Side-chain replacements in a minibinder against Swoo_0351

The target was the UPF0102 protein Swoo_0351 from Shewanella woodyi.

Target sequence: MIDNKHQIPREHGQAGEKLAMNYLAERGLNFVEANVRYKFGEIDLIMKDGKEWIFIEVKYRSKAQYGGALNALSPAQIGRLRRAAEHYIQIHKIDAVCRFDLIAIDASQIHWLPNAF

Starting binder sequence: GVDVGELERLAARISRYANPVRRRNVRRALREVKRLSADPGSTSAERSDALRVFIRVARNVPRNSGSPEVLRIYLQIKALAERAM

Structure prediction before any mutation:
């Protein structure tokens, strides 16, 4: 019997998030949630590495070719992610180390930048 | 032993430049170092592990901020890490 929990629905905007989730899961991280949206911000992907909680921005089709993905993030995008993560930590009563990672996807190449912001 | 005063001063400097999540991580890690330092039953391994967690969470100061003070904080953390090895 096929486990449907491994078949995440795809849309054009969600293809990068699925790639990022699979990439990180293969490296031992555990999926928690995707596409958390609040009025004041949003989180693309949430994973765990042991007890550590990781809030992830995914940049698909960024055209950041050689490390430019960090330069493509505006302060406003970073601020929205941080605000969303702070709220998420509060309502879920997370008492653990938390961090922000970037996954940049360029022509099927995945670049993982831990603790990007 | 660990110089708790040094760690407290470093944490305060980090807090000036850290986002709230990073500040939370650093405060939590400092609390554990202080707790174990004050516990006569704690082991050297426990104290070392707490210090390593503090160093790890402190290292997340952005290197590309351009601030000379942020760079000095980063270098201080690197020196701490080298001593903790």
């Amino acid at each position: 019997m096929i486990d449907n929990k491994h078949q995440i629905p795809r849309e054009h905007g969600q293809a990068g998030e699925k790639l990022a989730m699979n990439y990180l899961a293969e490296r031992g991280l555990n999926f928690v949630e995707a596409n958390v949206r609040y009025k004041f911000g949003e989180i693309d992907l949430i994973m765990k590495d042991g007890k550590e909680w990781i809030f992830i921005e995914v940049k698909y089709r960024s055209k950041a070719q050689y490390g430019g993905a960090l330069n493509a993030l505006s302060p406003a995008q970073i601020g929205r992610l941080r605000r969303a993560a702070e709220h998420y930590i509060q309502i879920h009563k997370i008492d653990a180390v938390c961090r922000f990672d970037l996954i940049a996807i360029d022509a099927s190449q995945i670049h993982w930048l831990p603790n990007a912001f | 032993g660990v110089d708790v005063g040094e760690l407290e001063r470093l944490a305060a400097r980090i807090s000036r430049y850290a986002n709230p999540v990073r500040r939370r991580n650093v405060r939590r890690a400092l609390r554990e170092v202080k707790r174990l330092s004050a516990d006569p039953g704690s082991t050297s391994a426990e104290r070392s592990d707490a210090l390593r967690v503090f160093i790890r969470v402190a290292r997340n100061v952005p290197r590309n901020s351009g601030s000379p003070e942020v760079l000095r904080i980063y270098l201080q953390i690197k020196a701490l890490a080298e001593r903790a090895m």

All structures and binding effects described here were computed predictions rather than measurements.

The first candidate carried Val21→Tyr in helix 2 of the binder. Of the two, this variant and the starting design that served as the baseline, the better predicted binder was the baseline, so Val21 stayed. Neither could be placed on the target with confidence, which left no reliable contacts to explain why the large aromatic side chain fared worse than the small branched one.

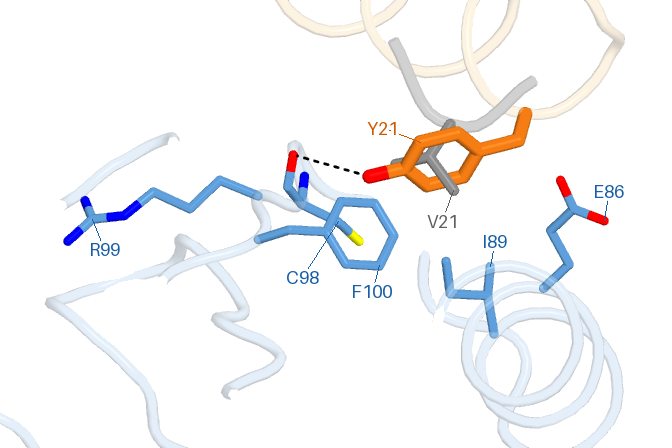
Val21→Tyr near target Glu86, Ile89 and Phe100, with the old side chain in gray, the new one in orange and target residues in blue. Each close-up shows one of several predicted models, with close polar atoms joined by dashes; the text follows the consensus of the predictions, so the two can differ.

With Arg24→Tyr, one turn further along the same helix, the predicted grip on the target loosened, and the baseline was kept. The replacement exchanged a flexible, positively charged side chain for a bulky neutral ring. The binding arrangement was again uncertain both before and after, so the loss could not be traced to any contact.

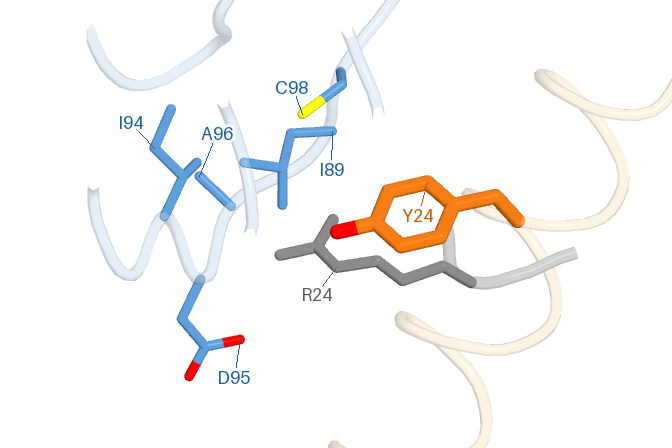
Arg24→Tyr with target Ile89, Ile94, Asp95 and Ala96.

For Asn19→Asp, in the binder loop leading into helix 2, the binding prediction was a gain. Unlike the starting design, this candidate settled into a well-defined position, with Asp19 lying against target Arg82. Aspartate has nearly the shape of asparagine but carries a negative charge, so attraction to the arginine was the likely reason for the improvement. The candidate became the baseline.

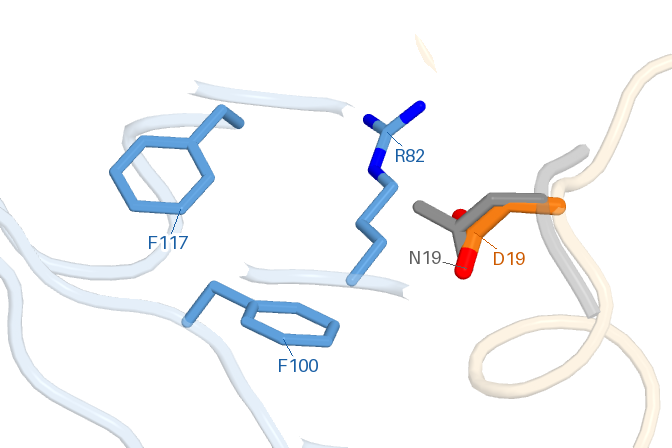
Asn19→Asp with target Arg82, Phe100 and Phe117.

The Arg24→His variant, altered in helix 2, showed improved predicted binding to the target. Binder Arg24 had rested on target Ile89 and formed hydrogen bonds to the backbone of Ile94 and Ala96. Histidine kept the Ile89 contact and the Ala96 bond but gave up the bond to Ile94. Elsewhere, binder Arg22 lost a hydrogen bond to the backbone of target Phe117, and binder Asn60 lost its hold on target Asn115.

These losses did not explain the gain. The compact histidine ring may have fitted beside Ile89 more easily than a long arginine or a larger tyrosine, although tyrosine had been tried on a different baseline. His24 was carried forward with Asp19.

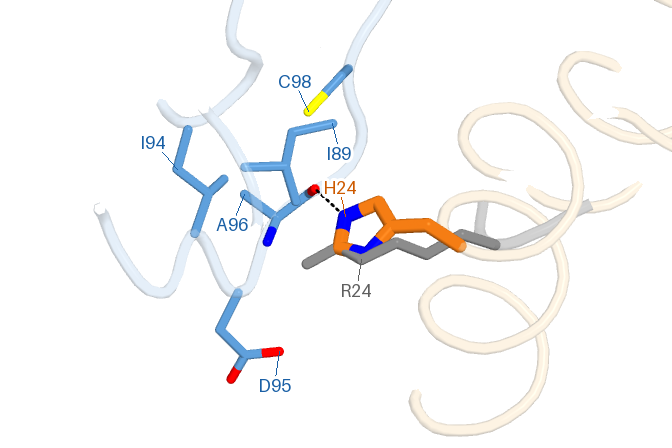
Arg24→His with target Ile89, Ile94 and Ala96.

Asn25→Trp, at the next position in helix 2, gave a far worse predicted binder and was set aside. Binder Asn25 had fitted against target Val97 and Cys98 and made a hydrogen bond to the Cys98 backbone. With tryptophan, the model no longer found a dependable placement for the binder. A small amide is well suited to pairing with the backbone of a strand, whereas an indole probably could neither fit the space nor reproduce that bond.

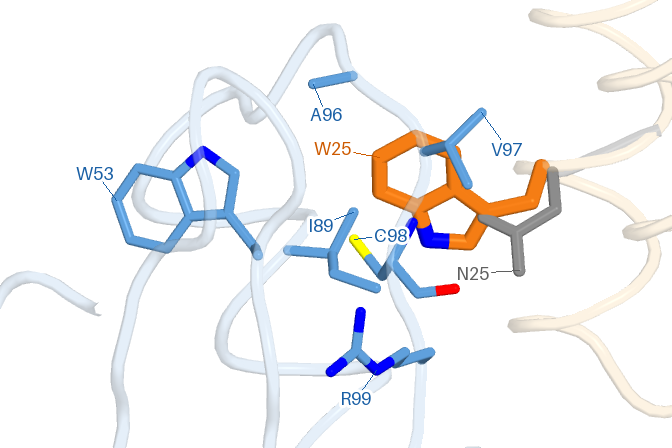
Asn25→Trp, with the variant laid onto the earlier design's pose, near target Val97, Cys98 and Arg99.

The modelled interaction with the target benefited greatly from Arg22→Asp in helix 2. Binder Arg22 had held its positive charge close to that of target Arg82, and aspartate formed a salt bridge with the same residue. Turning a repulsion into an attraction plausibly accounted for the size of the gain.

Other contacts shifted as well. Binder Arg28 and Val53 came to rest on target Val97 as binder Val57 left it, and binder Arg63 gained a hydrogen bond to the backbone of target Asn115. The baseline now carried Asp19, Asp22 and His24.

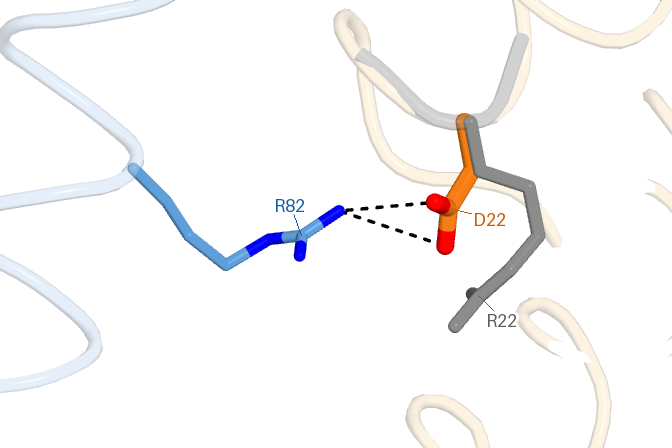
Arg22→Asp with target Arg82.

Between this baseline and a candidate with Val21→Glu in helix 2, the baseline was by far the better predicted binder. Binder Val21 nestled among target Glu86, Ile89 and Phe100, while the glutamate variant had no trustworthy bound arrangement. A carboxylate here would probably be partly buried against hydrophobic side chains and also repelled by Glu86. Negative charge had helped at positions 19 and 22, but this neighboring position faced quite different chemistry.

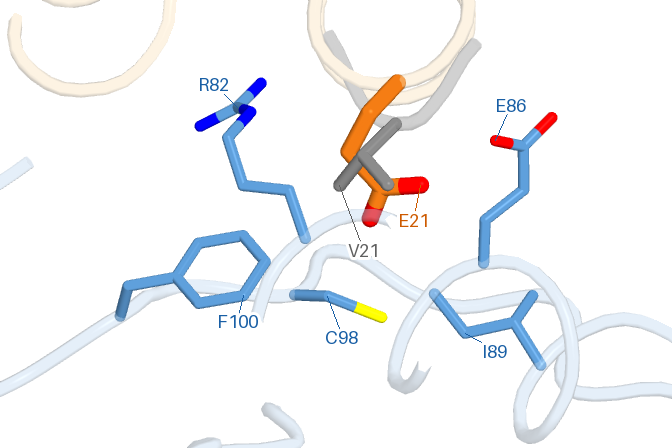
Val21→Glu with target Glu86, Ile89 and Phe100.

When Asn25→Trp was tried again, now alongside Asp22, the predicted grip on the target loosened sharply. As before, the binder's asparagine had touched target Val97 and Cys98 and bonded to the Cys98 backbone, and the tryptophan variant could not be positioned reliably. The improved charge pairing at target Arg82 did not compensate, which suggested a local problem of fit. Asn25 was retained.

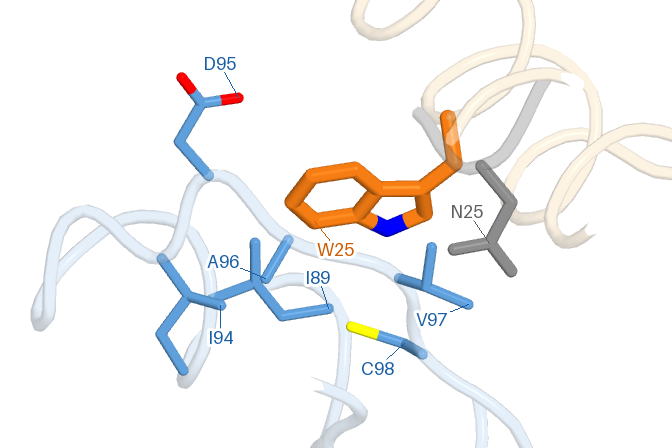
Asn25→Trp with target Ala96, Val97 and Cys98.

For Arg63→Lys in helix 3, the binding prediction was essentially no change. Binder Arg63 made hydrogen bonds to the backbone of target Asn115 and Phe117 and also leaned on Phe117. Lysine preserved only the bond to Asn115, and binder Val53 slipped away from target Val97. A long, positive side chain able to donate a hydrogen bond therefore seemed sufficient, even without the Phe117 contacts. The baseline kept its arginine.

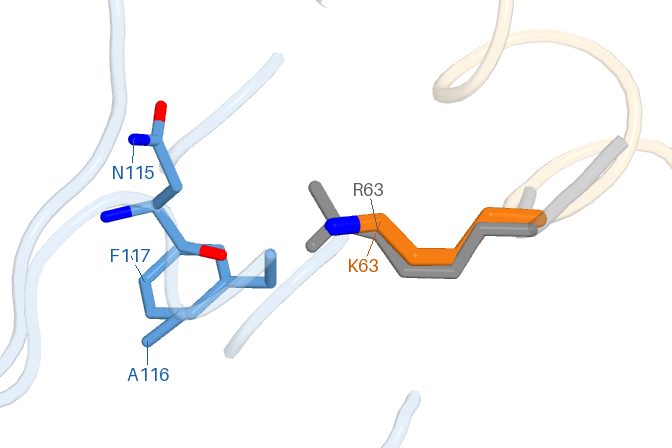
Arg63→Lys with target Asn115, Ala116 and Phe117.

The Glu69→Asp variant showed about the same predicted binding as the baseline and was not adopted. This position lay in helix 4 of the binder, where neither side chain made lasting contact with the target. Shortening an acidic residue by one methylene group, away from the interface, would be expected to matter little.

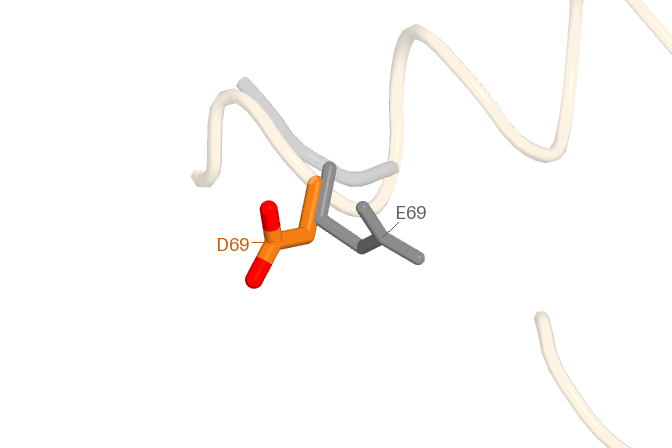
Glu69→Asp, with no target residue close enough to be drawn.

Arg56→Met, in helix 3, made a worse predicted binder. Binder Arg56 formed a salt bridge with target Glu52 and lay along Asn115, although it also came near the like charge of target Arg99. Methionine only grazed Asn115, and binder Arg28 and Val53 both lost contact with target Val97. The salt bridge and the associated packing were apparently worth more than any relief from repulsion, and Arg56 stayed.

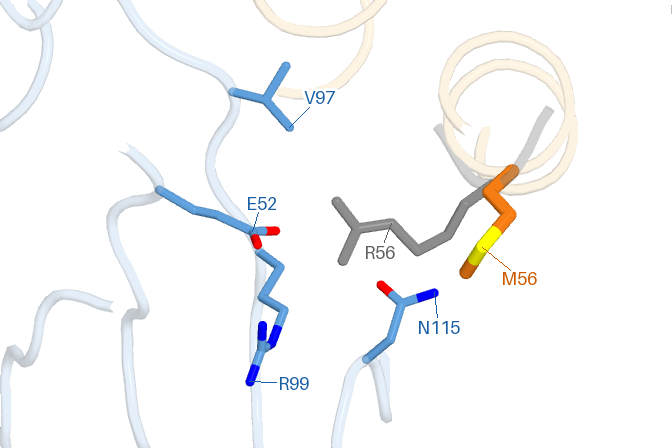
Arg56→Met with target Glu52, Val97, Arg99 and Asn115.

The computed interaction was largely unaffected by Pro20→Phe at the start of helix 2. Binder Pro20 touched target Glu86, and the phenyl ring extended that contact to Ile89 and Gln90. At the same time, binder Arg28 lost its contact with target Val97, and the hydrogen bond to the backbone of target Asp95 passed from binder Arg28 to Arg31. The added surface may have been offset by these shifts, or may simply have contributed little. Proline was kept.

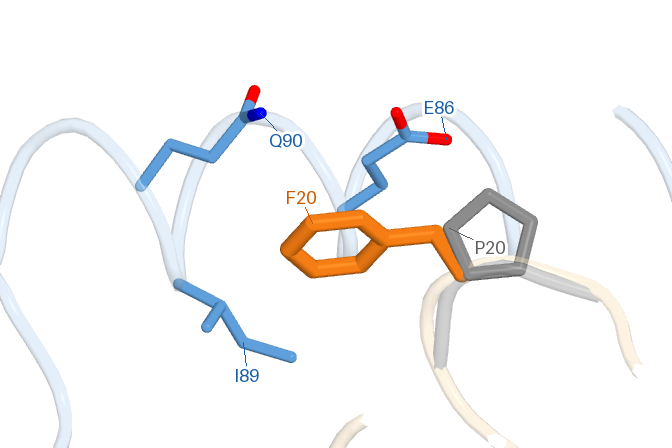
Pro20→Phe with target Glu86, Ile89 and Gln90.

Of the baseline and the Val53→Tyr variant, altered in helix 3, neither was clearly the better predicted binder. Tyrosine maintained the valine's contact with target Val97 and reached target Glu52, lying against it and forming a hydrogen bond. Binder Val57 also returned to Val97. The extra contacts brought no evident advantage, perhaps because a hydrogen bond to a carboxylate largely replaces bonds to water. The baseline remained as it was.

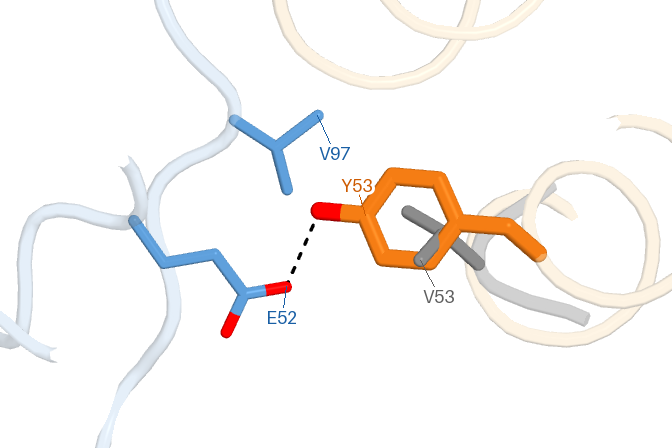
Val53→Tyr with target Glu52 and Val97.

With Ala29→Ile in helix 2, the predicted grip neither tightened nor loosened appreciably. Binder Ala29 only brushed target Val97, and the larger isoleucine did no more. Binder Arg31 again took over from Arg28 in bonding to the backbone of target Asp95, and Arg28 parted from Val97. Position 29 appeared too peripheral for added hydrophobic bulk to be useful, and the replacement was dropped.

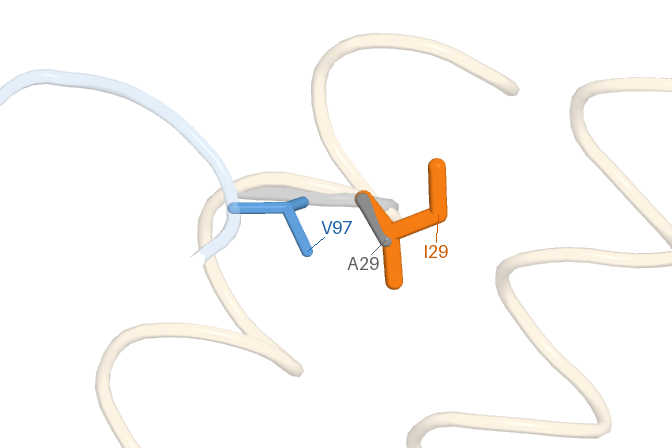
Ala29→Ile with target Val97.

The binding prediction for Arg27→Lys, also in helix 2, was no real change. Binder Arg27 had made only glancing contact with target Asp95, and lysine had no consistent partner. The Asp95 backbone bond moved from binder Arg28 to Arg31 here too, with loss of the contact between Arg28 and target Val97. Its recurrence among similarly ranked candidates suggested that this rearrangement cost little. Arg27 remained in the baseline.

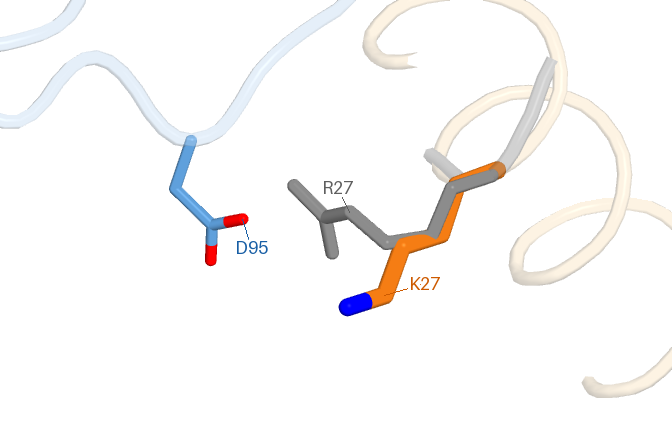
Arg27→Lys with target Asp95.

The Asp22→Leu variant showed reduced predicted binding to the target. The salt bridge from helix 2 to target Arg82 disappeared, and leucine scarcely reached that residue. Binder Arg63 also lost its backbone bonds to target Asn115 and Phe117 and its packing against Phe117, although binder Arg56 gained a hydrogen bond to Asn115. Since both a positive and a neutral side chain ranked below aspartate, its advantage probably came from attraction to Arg82 and not merely from the removal of repulsion. Asp22 was retained.

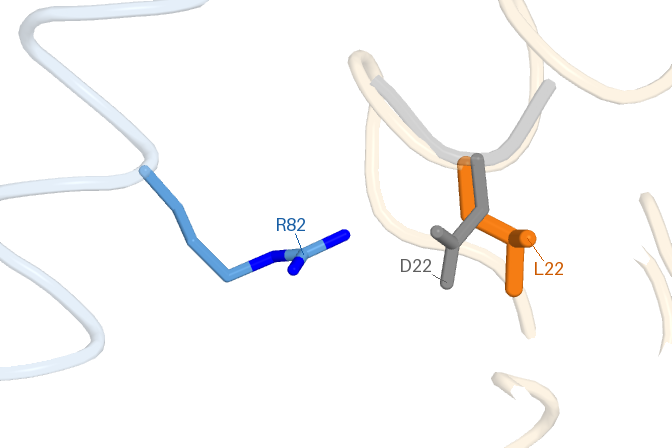
Asp22→Leu with target Arg82.

Asn64→Gln, in helix 3, brought little or no change in predicted binding. Binder Asn64 lay at the fringe of target Arg82 and Phe117. The longer glutamine made fuller contact with Arg82, while binder Arg63 lost its hydrogen bond to the Phe117 backbone. A small gain and a small loss may have cancelled, and the replacement was not carried forward.

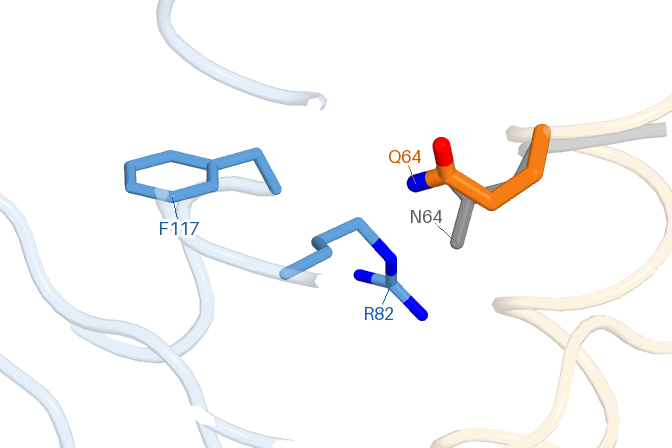
Asn64→Gln with target Arg82 and Phe117.

The modelled interaction was about the same after Pro20→Ala, and the baseline stood. Alanine sat against target Glu86 as proline had. Binder Arg28 no longer lay against target Asp95 and Val97, and it ceded the Asp95 backbone bond to binder Arg31. With proline, phenylalanine and alanine all ranking alike, the start of helix 2 seemed to demand neither a particular size nor the rigidity of proline.

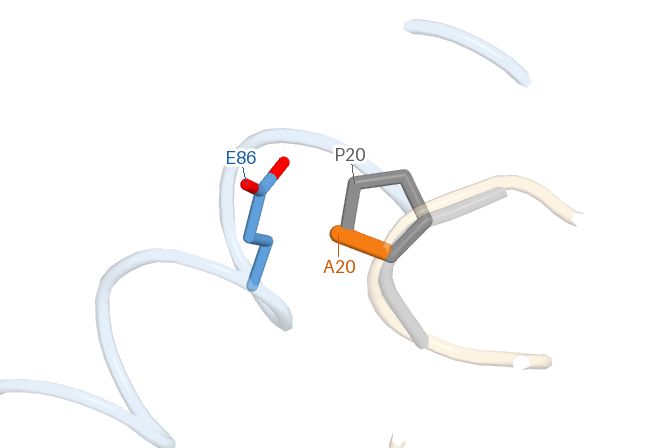
Pro20→Ala with target Glu86.

Between the baseline and the Arg63→Leu variant, the better predicted binder was the baseline. Leucine made no sustained contact with the target, so helix 3 lost this position's hydrogen bonds to the backbone of target Asn115 and Phe117, together with its packing against Phe117. Lysine had kept the Asn115 bond and had been tolerated. The comparison suggested that the position needed reach and a hydrogen-bond donor, possibly helped by positive charge, none of which leucine supplied.

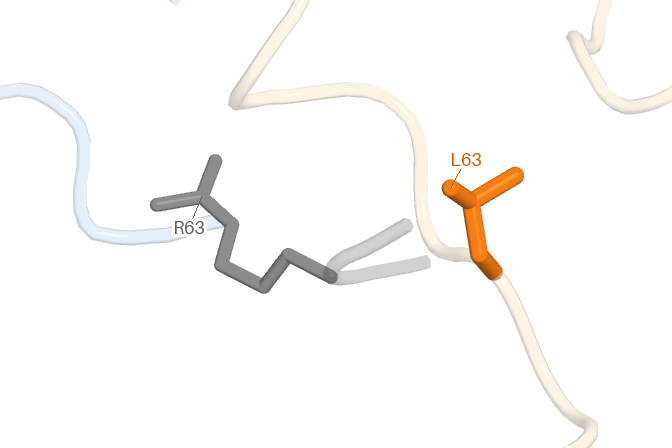
Arg63→Leu, with the old binder laid onto the new pose and no target residue close enough to be drawn.

The best design in the series combined Asn19→Asp, Arg22→Asp and Arg24→His. It was predicted to bind far better than the starting design, and its interface was modelled with confidence.

Final binder sequence: GVDVGELERLAARISRYADPVDRHNVRRALREVKRLSADPGSTSAERSDALRVFIRVARNVPRNSGSPEVLRIYLQIKALAERAM

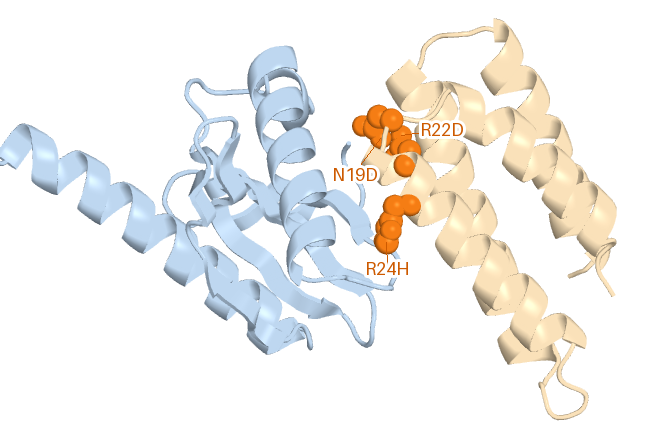
The whole final complex, with the target in pale blue, the binder in pale orange and the side chains that differ from the start as orange spheres.

Against this target, the predictions favored an interface carried by helix 2 and the loop before it. Acidic side chains suited binder positions 19 and 22, both of which formed salt bridges with target Arg82 in the final model. A small hydrophobic residue at position 21 fitted against target Glu86, Ile89 and Phe100. Compact polar residues, histidine at 24 and asparagine at 25, bonded to the target backbone at Ala96 and Cys98, respectively. Binder Arg28 and Arg31 paired with target Asp95, although neither was tested by replacement.

In helix 3, the predictions favored arginine at position 56, opposite target Glu52, and arginine or lysine at 63 to reach the backbone around target Asn115, a residue that binder Asn60 also bonded. The replacements tried at positions 20, 27, 29, 53, 64 and 69 made little difference, even when they added contacts. The choices to avoid, by these predictions, were glutamate or tyrosine at 21, arginine or leucine at 22, tyrosine at 24, tryptophan at 25, and nonpolar substitutes for the arginines at 56 and 63.